Side-chain replacements in a minibinder against a Chryseobacterium transcriptional regulator

The target is a winged helix-turn-helix transcriptional regulator from Chryseobacterium.

Target sequence: MKSNADNNNRLLISDAPCLDTLKATVRLLSGKWKLQIITFLLEKGRTRFMDIQRGVRGISCKVLSKELQQMEQDCIVVRMESDPKLTIVEYELTEHGCTLKLLLLHITRWGEQHNKIITTTNP

Starting binder sequence: SSEEKEDRLQDFFMEYIAATSTNLSKYYGLSDEEIEAFIEKRLEKIEDPFERRVALETLEEFFSQD

Here is the predicted structure of the unmutated complex.
């Protein structure tokens, strides 16, 4: 029979509901390109498709299109079509997507400390 | 220069193809093959031969990244 102490342990990373949310969040941002696109848009703001492609080194247009479509579906990016006949389509982060700035700052800070540890251990 | 004009035209068509591909996938559920065929038929109607060549080459490039 599980106790309240076991329930408190379920509030840690190993708890099934918390772990599922963590996994989904990591998957949301996973892959080679999503963080690079998000970081580019955090810096540049509202940007045309081909300017994003040139700013995210190495990404193909097909891959960029699919990544942007996924991030639009996930409410991280908004796609703005001013006139379909003129093919003026721009992208920017949603208000929700902009909140990723603080999360990415914390990830970066953790990574900087991790790199110091690894560099000291493996010179 | 004429190379700069072609580069701008390629950018225009790449943006058009990406935008149209996204719309067809999102709102109509079309496969990449169906999307490519749809866009190709529209681009073939371009009257100016230079623009048509650039448009069709750009379409081929976009979908060759499979």
């Amino acid at each position: 029979m599980k106790s309240n102490a076991d329930n408190n342990n379920r509030l840690l990373i190993s708890d099934a509901p918390c772990l599922d949310t963590l996994k989904a969040t990591v998957r949301l941002l996973s892959g080679k390109w999503k963080l690079q696109i998000i970081t580019f848009l955090l810096e540049k703001g509202r940007t045309r498709f081909m300017d994003i492609q040139r700013g995210v080194r190495g990404i193909s247009c097909k891959v960029l299109s699919k990544e942007l479509q996924q991030m639009e579906q996930d409410c991280i990016v908004v796609r703005m079509e001013s006139d379909p006949k003129l093919t003026i389509v721009e992208y920017e982060l949603t208000e929700h997507g902009c909140t990723l700035k603080l999360l990415l700052l914390h990830i970066t800070r953790w990574g900087e400390q991790h790199n110091k540890i690894i560099t000291t251990t493996n010179p | 220069s004429s190379e700069e004009k072609e580069d701008r035209l390629q950018d225009f068509f790449m943006e058009y193809i990406a935008a149209t591909s996204t719309n067809l996938s999102k709102y109509y559920g079309l496969s990449d093959e169906e999307i490519e065929a749809f866009i190709e038929k529209r681009l073939e109607k371009i009257e100016d031969p230079f623009e048509r060549r650039v448009a069709l080459e750009t379409l081929e490039e976009f979908f060759s990244q499979d």

The structures and binding effects reported here, however plausible, are computed predictions and have not been measured.

The first step introduces Glu15Met in the binder's first helix, and predicted affinity for the target worsens sharply. Glu15 forms a salt bridge with target Arg48, lies against Phe49 and Met50, and hydrogen-bonds to the Met50 backbone. Methionine can supply neither the charge nor a comparable hydrogen bond, which may explain why the variant cannot be placed reliably. The starting design remains the current lead.

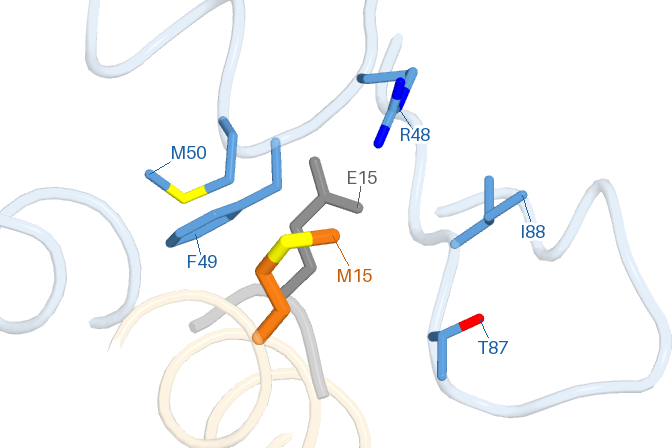
Glu15Met near target Arg48, Phe49 and Met50, with the old side chain in gray, the new one in orange and target residues in blue. In every panel, a dashed line is a polar contact in that particular model; some don't hold up in repeat predictions, and the text doesn't count them.

With Ala18Leu, the binder is predicted to hold the target far more loosely, and the replacement is dropped. Ala18 rests against target Phe49, whereas the leucine variant has no dependable binding geometry. The space beside the aromatic ring may admit little more than a methyl group.

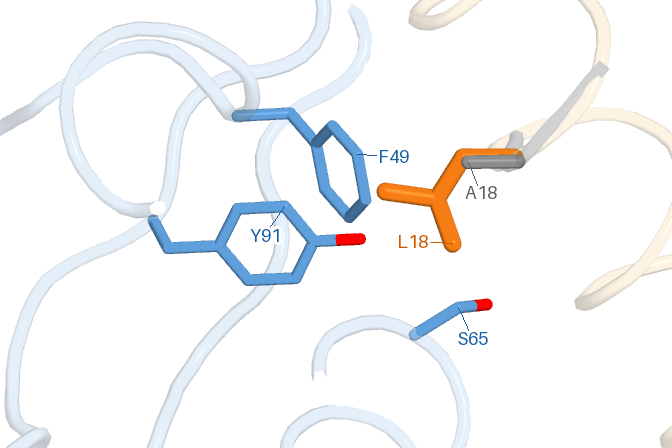
Ala18Leu laid onto the earlier pose, with target Phe49, Ser65 and Tyr91.

Following Glu15Val, the complex shows severely impaired binding in the model. Valine is short, branched and nonpolar, so it cannot reproduce the polar bonds to target Arg48 and Met50, and the binder's position again becomes uncertain. Glu15 stays.

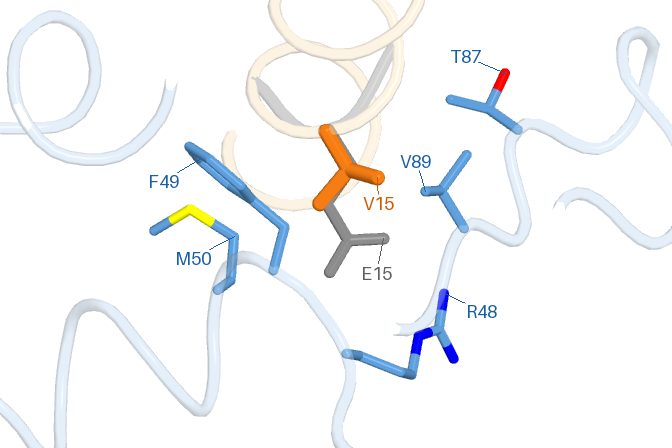
Glu15Val laid onto the earlier pose, with target Arg48, Phe49 and Met50.

The next step is Ser25Glu, also in the first helix. Predicted affinity improves greatly, and this variant becomes the current lead. A hydrogen bond from Ser25 to target Gln69 gives way to a salt bridge with Lys66, and the binder shifts. Its Glu15 leaves target Arg48 and Met50 to pair with Arg79, touch Val89 and hydrogen-bond to Tyr91. The gain may reflect both the added charge pair and this reseating.

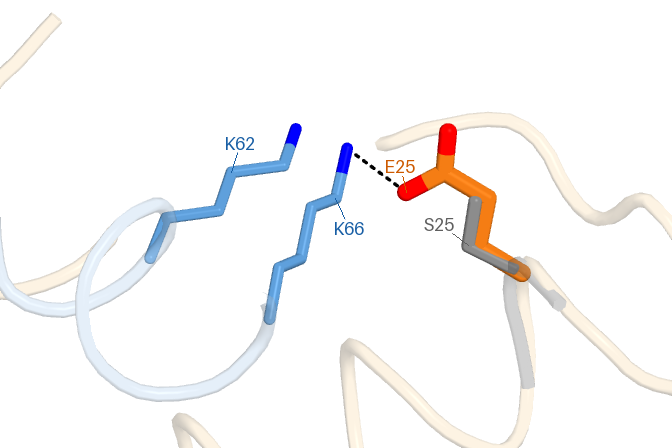
Ser25Glu, with the old binder laid onto the new pose, beside target Lys62 and Lys66.

Phe12Val, Glu15Gln and Phe62Leu together give a binder expected to bind much more weakly than the current lead, and none is kept. Val12 retains target Thr87 but loses Val89. Gln15 hydrogen-bonds to target Arg79 in place of the salt bridge, and Leu62, in the third helix, retains target Lys62 but loses Cys61. Reduced nonpolar contact and the missing charge could each contribute, but their effects cannot be separated.

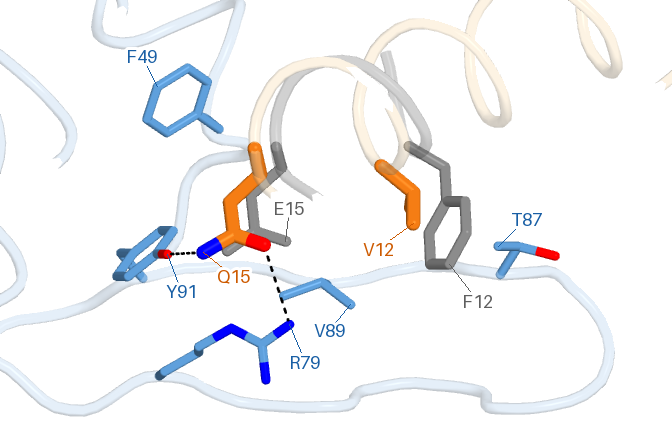
Glu15Gln and Phe12Val with target Phe49, Arg79, Thr87, Val89 and Tyr91.

After Ala19Thr, the modelled complex shows improved binding, and the replacement is carried forward. The Ala19 backbone hydrogen-bonds to target Ser65 and Gln69, whereas Thr19 only grazes Ser65 and Tyr91. Binder Thr22 also loses its contact with target Gln69. These contacts do not explain the gain.

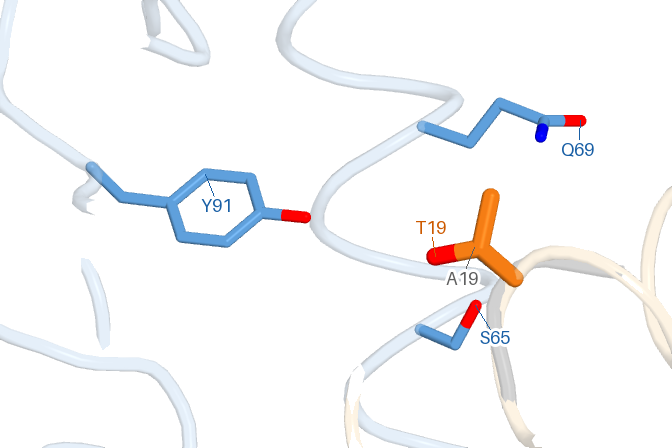
Ala19Thr with target Ser65, Gln69 and Tyr91.

The next step combines Phe12Arg, Thr22Val and Ser31Asn. Predicted affinity improves, and all three enter the current lead. Arg12 keeps contact with target Thr87 but not Val89, while Val22 still lies against Lys66 without threonine's hydrogen bond to Ser65. Position 31, in a binder loop, has no persistent contact before or after. Binder Thr19 now makes two hydrogen bonds with target Ser65, although Ala18 loses its bond to that residue and Glu25 its salt bridge to Lys66. No single replacement can be credited.

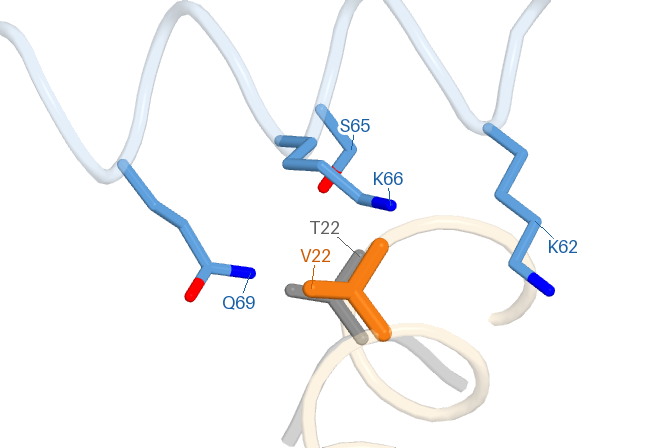
Thr22Val with target Lys62, Ser65, Lys66 and Gln69.

With Arg8Glu, Asn31Asp and Phe62Tyr, computed binding is far looser, and the set is discarded. Position 8 loses its faint contact with the target, position 31 still has no steady partner, and Tyr62 meets target Cys61 and Lys62 as phenylalanine does. The binder shifts, however, separating its Asp7 from target Arg48 and its Asp11 from Arg48 and the Phe49 backbone. Those losses may matter more than the local changes, despite a new salt bridge from Asp11 to target Arg54.

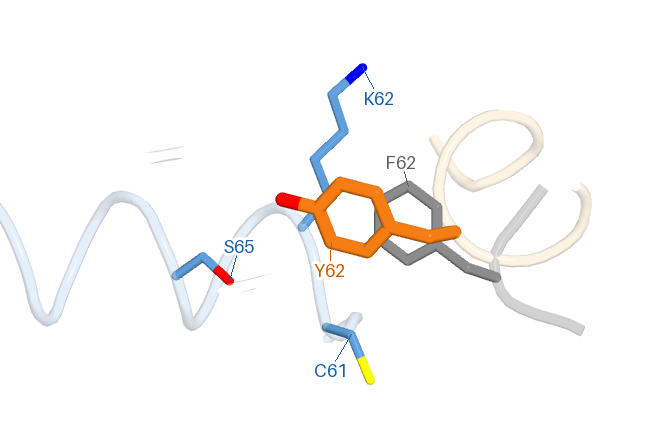
Phe62Tyr with target Cys61, Lys62 and Ser65.

Following Asp32Trp in the second helix, predicted binding is heavily impaired, so Asp32 is retained. Its salt bridge with target Lys62 is exchanged for tryptophan contacts with Lys62 and Lys66. The binder moves, and its Asp11 loses the hydrogen bonds to the backbone of target Phe49 and Met50. This lysine-rich patch appears to suit a carboxylate better than a large ring.

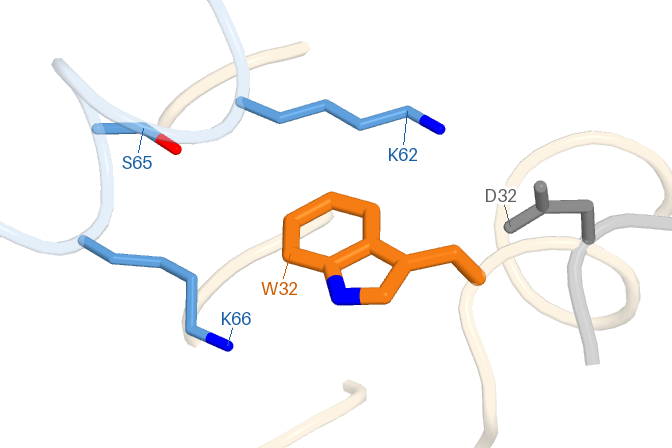
Asp32Trp with target Lys62, Ser65 and Lys66.

The next step is Glu25Lys. Predicted affinity falls steeply, and the current lead is unchanged. In that design Glu25 pairs with target Lys62, while the lysine variant yields no trustworthy arrangement. Reversing the charge probably turns attraction into repulsion, consistent with the earlier benefit of glutamate over serine.

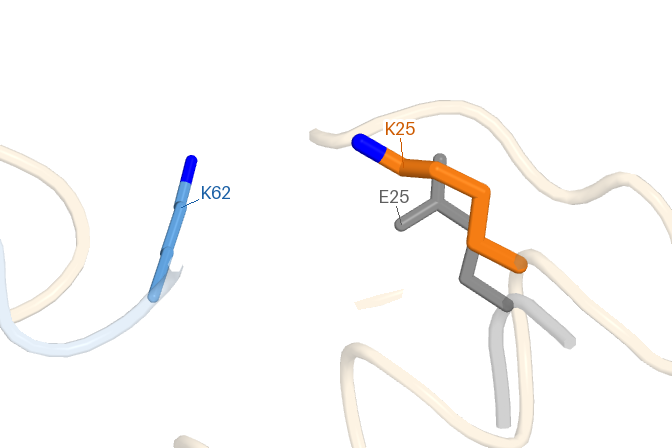
Glu25Lys with target Lys62.

With the reversion Thr19Ala, the binder is predicted to bind about as well as the current lead, which keeps Thr19. Alanine preserves the backbone hydrogen bond to target Ser65 and gives up the side-chain one. The hydroxyl therefore seems to add little in this background, despite threonine's earlier advantage.

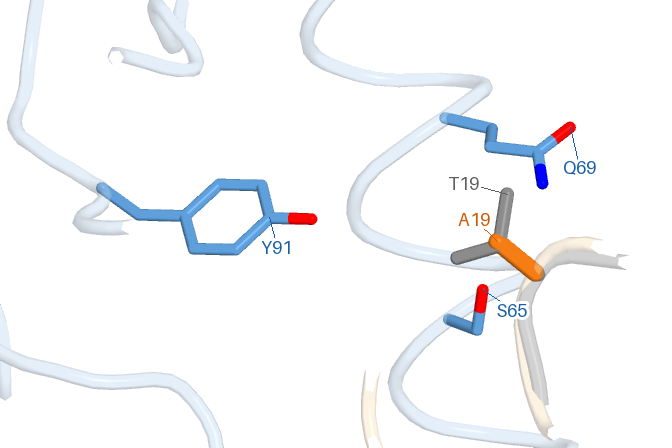
Thr19Ala with target Ser65, Gln69 and Tyr91.

After Asp11Thr, the complex shows impaired binding in the model, and the replacement is not adopted. Both residues touch target Arg48 and Met50, but only aspartate hydrogen-bonds to the backbone of Phe49 and Met50. A carboxylate is well suited to accepting bonds from adjacent backbone amides, and their loss is the likely cost.

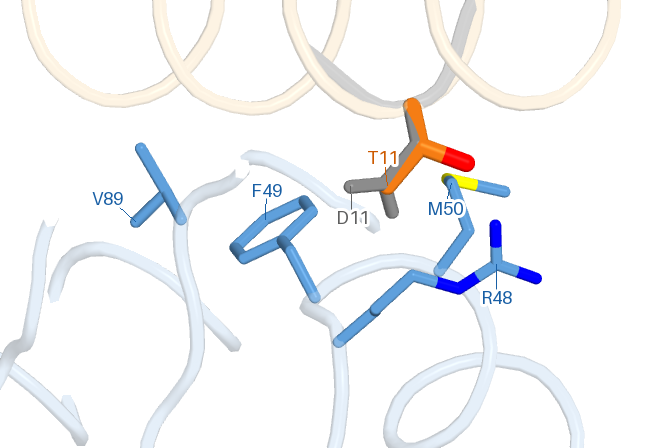
Asp11Thr with target Arg48, Phe49 and Met50.

Leu9Met, Arg12Lys and Glu15Ala are next applied together. Predicted affinity worsens markedly, and all three are dropped. In the current lead, Leu9 brushes target Thr87 and Arg12 rests against it, while Glu15 engages Phe49, Arg79, Val89 and Tyr91. The variant cannot be positioned with any certainty. Truncating Glu15 is the most drastic change and a plausible cause, though it is not isolated here.

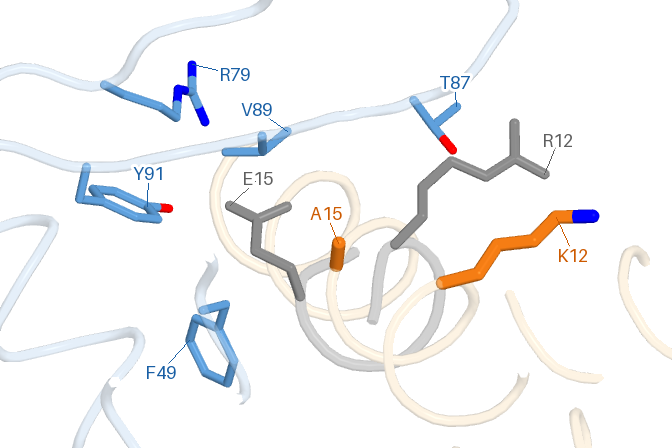
Glu15Ala and Arg12Lys with target Phe49, Arg79, Thr87, Val89 and Tyr91.

With Glu15Phe alone, the binder is expected to bind more loosely, so glutamate stays. The ring contacts target Phe49, Arg79, Val89 and Tyr91 but forms neither the Arg79 salt bridge nor the Tyr91 hydrogen bond. Nonpolar contact may compensate in part. Every variant that removes this carboxylate fares worse, suggesting that filling the site is not enough.

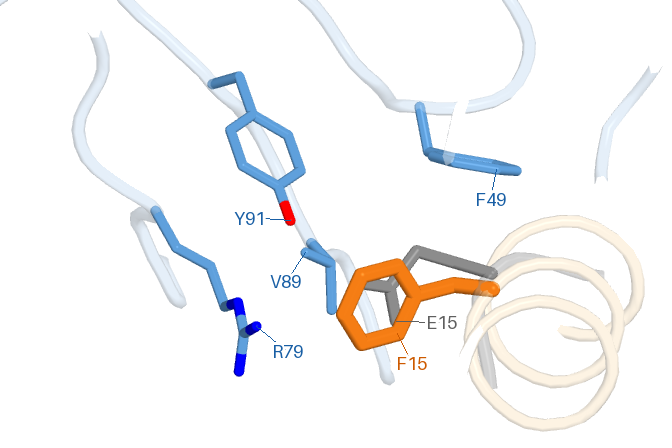
Glu15Phe with target Phe49, Arg79, Val89 and Tyr91.

Following Asp11Glu, modelled binding is weaker, and the current lead stands. The longer side chain reaches target Arg54 and still touches Met50, but forfeits the backbone hydrogen bonds to Phe49 and Met50. Binder Asp7 also loses its salt bridge with target Arg48, which now lies near the like charge of binder Arg8. Taken with the threonine result, this suggests that position 11 needs aspartate's length as well as its charge.

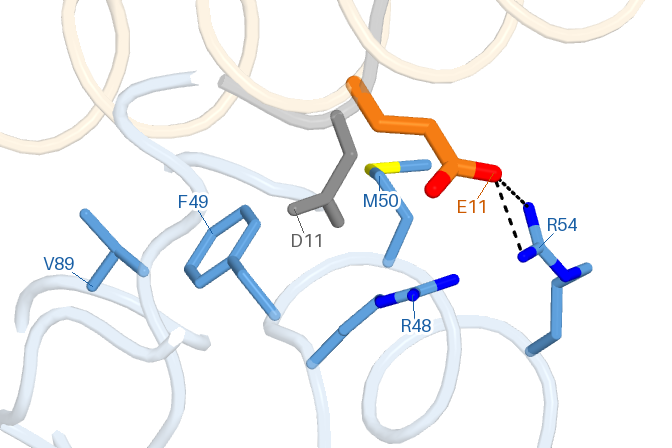
Asp11Glu with target Arg48, Phe49, Met50 and Arg54.

The next step combines Ala18Tyr, Asp32Tyr and Phe62Asp. Predicted affinity is far lower, and none is carried forward. Tyr18 contacts target Cys61, Lys62 and Ser65 but no longer Phe49. Tyr32 and Asp62 have no lasting partners, so the salt bridge to target Lys62 and the aromatic contact with Cys61 and Lys62 both disappear. Any of these losses could contribute.

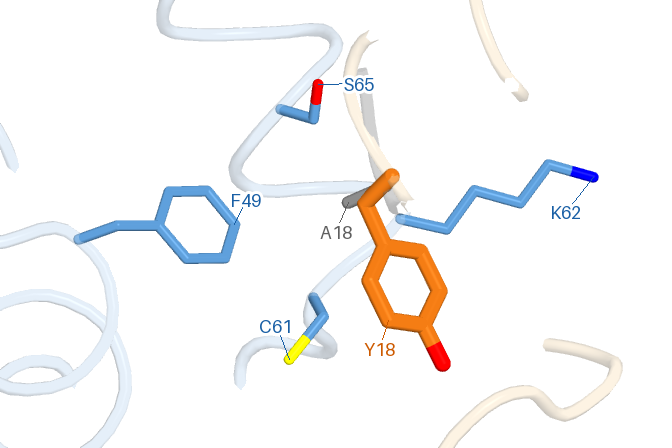
Ala18Tyr with target Phe49, Cys61, Lys62 and Ser65.

With Val22Glu, computed binding is much looser, and valine is kept. Val22 lies against target Lys66, yet the glutamate variant has no reliable placement despite the complementary charge. The position may be too enclosed for a long charged side chain, although the contacts do not settle this.

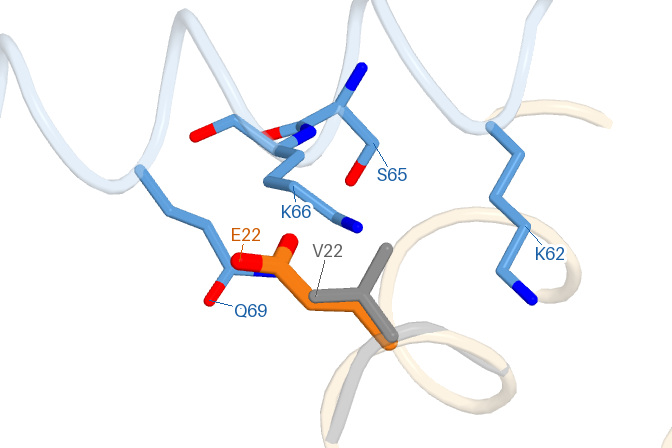
Val22Glu laid onto the earlier pose, with target Lys62, Ser65, Lys66 and Gln69.

After Asn23Pro, the complex shows greatly impaired predicted binding, and the replacement is discarded. The hydrogen bond from Asn23 to target Gln69 is lost, and proline makes no stable contact. The binder shifts, loosening the hold of its Asp7 and Asp11 on target Arg48 and Phe49. Proline lacks a backbone amide hydrogen and may also distort the first helix.

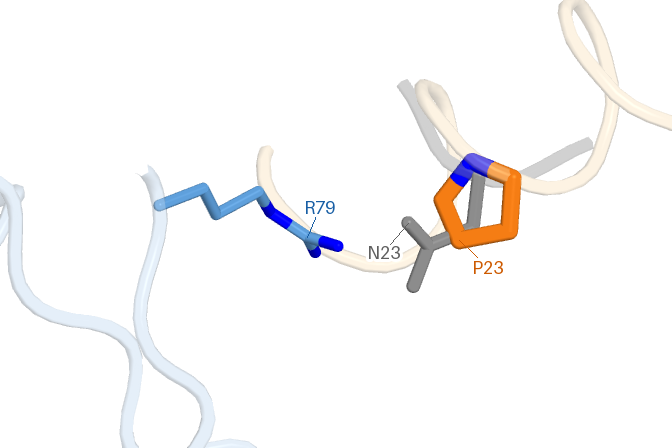
Asn23Pro, with the old binder laid onto the new pose, and target Arg79.

The next step is Ala18Val. Predicted affinity worsens sharply, so alanine remains. Ala18 touches target Phe49 and Cys61, whereas valine keeps only Phe49. The binder is displaced, and its Asp7 and Asp11 again lose contacts with target Arg48 and Phe49. Together with the leucine and tyrosine variants, this points to a site with little room for added bulk.

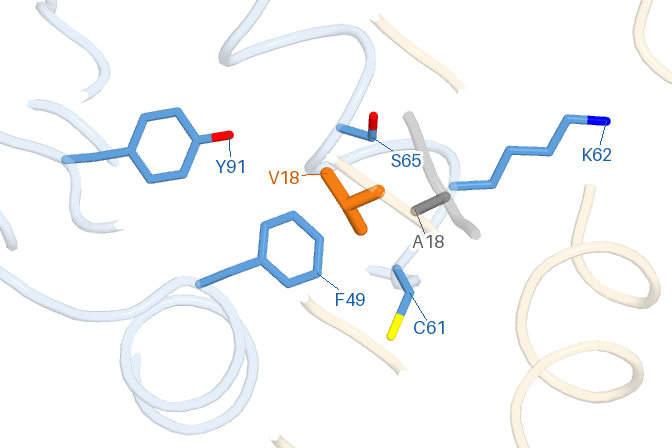
Ala18Val with target Phe49, Cys61, Lys62, Ser65 and Tyr91.

The best design overall carries Phe12Arg, Ala19Thr, Thr22Val, Ser25Glu and Ser31Asn. It is predicted to bind far better than the starting design, with a confidently modelled interface.

Final binder sequence: SSEEKEDRLQDRFMEYIATTSVNLEKYYGLNDEEIEAFIEKRLEKIEDPFERRVALETLEEFFSQD

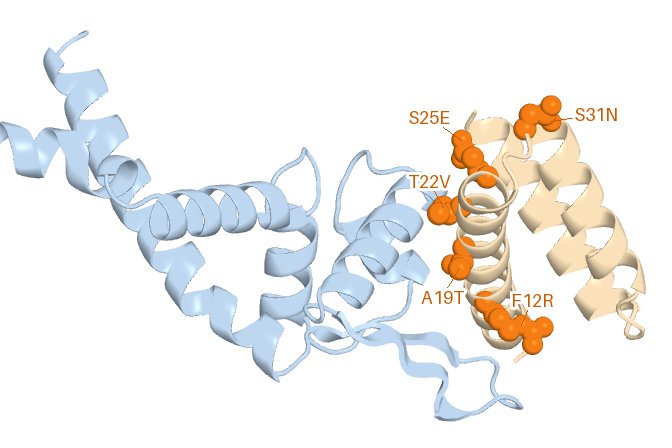
The whole final complex, with the target in pale blue, the binder in pale orange and side chains that differ from the start as orange spheres.

The predictions favor a binder whose first helix carries most of the interface and places acidic side chains precisely. Binder Asp11 bonds to the backbone of target Phe49 and Met50, with Asp7 pairing with Arg48 nearby, and Glu15 engages target Arg79 and Tyr91. Glu25 and the second helix's Asp32 meet target Lys62. Between these charged sites, the models favor alanine at binder position 18 against target Phe49 and Cys61, threonine or alanine at 19, valine over glutamate at 22, and asparagine over proline at 23. Binder Met14 and Phe62 add nonpolar contact around target Cys61, although neither is tested alone.

The predictions argue against removing the carboxylates at binder positions 11, 15 and 32, lengthening the one at 11, or putting a positive charge at 25. They also disfavor extra bulk at 18 and proline in the contacting helix. A new salt bridge is not enough in these models when it comes at the expense of the hydrogen bonds to the target's backbone.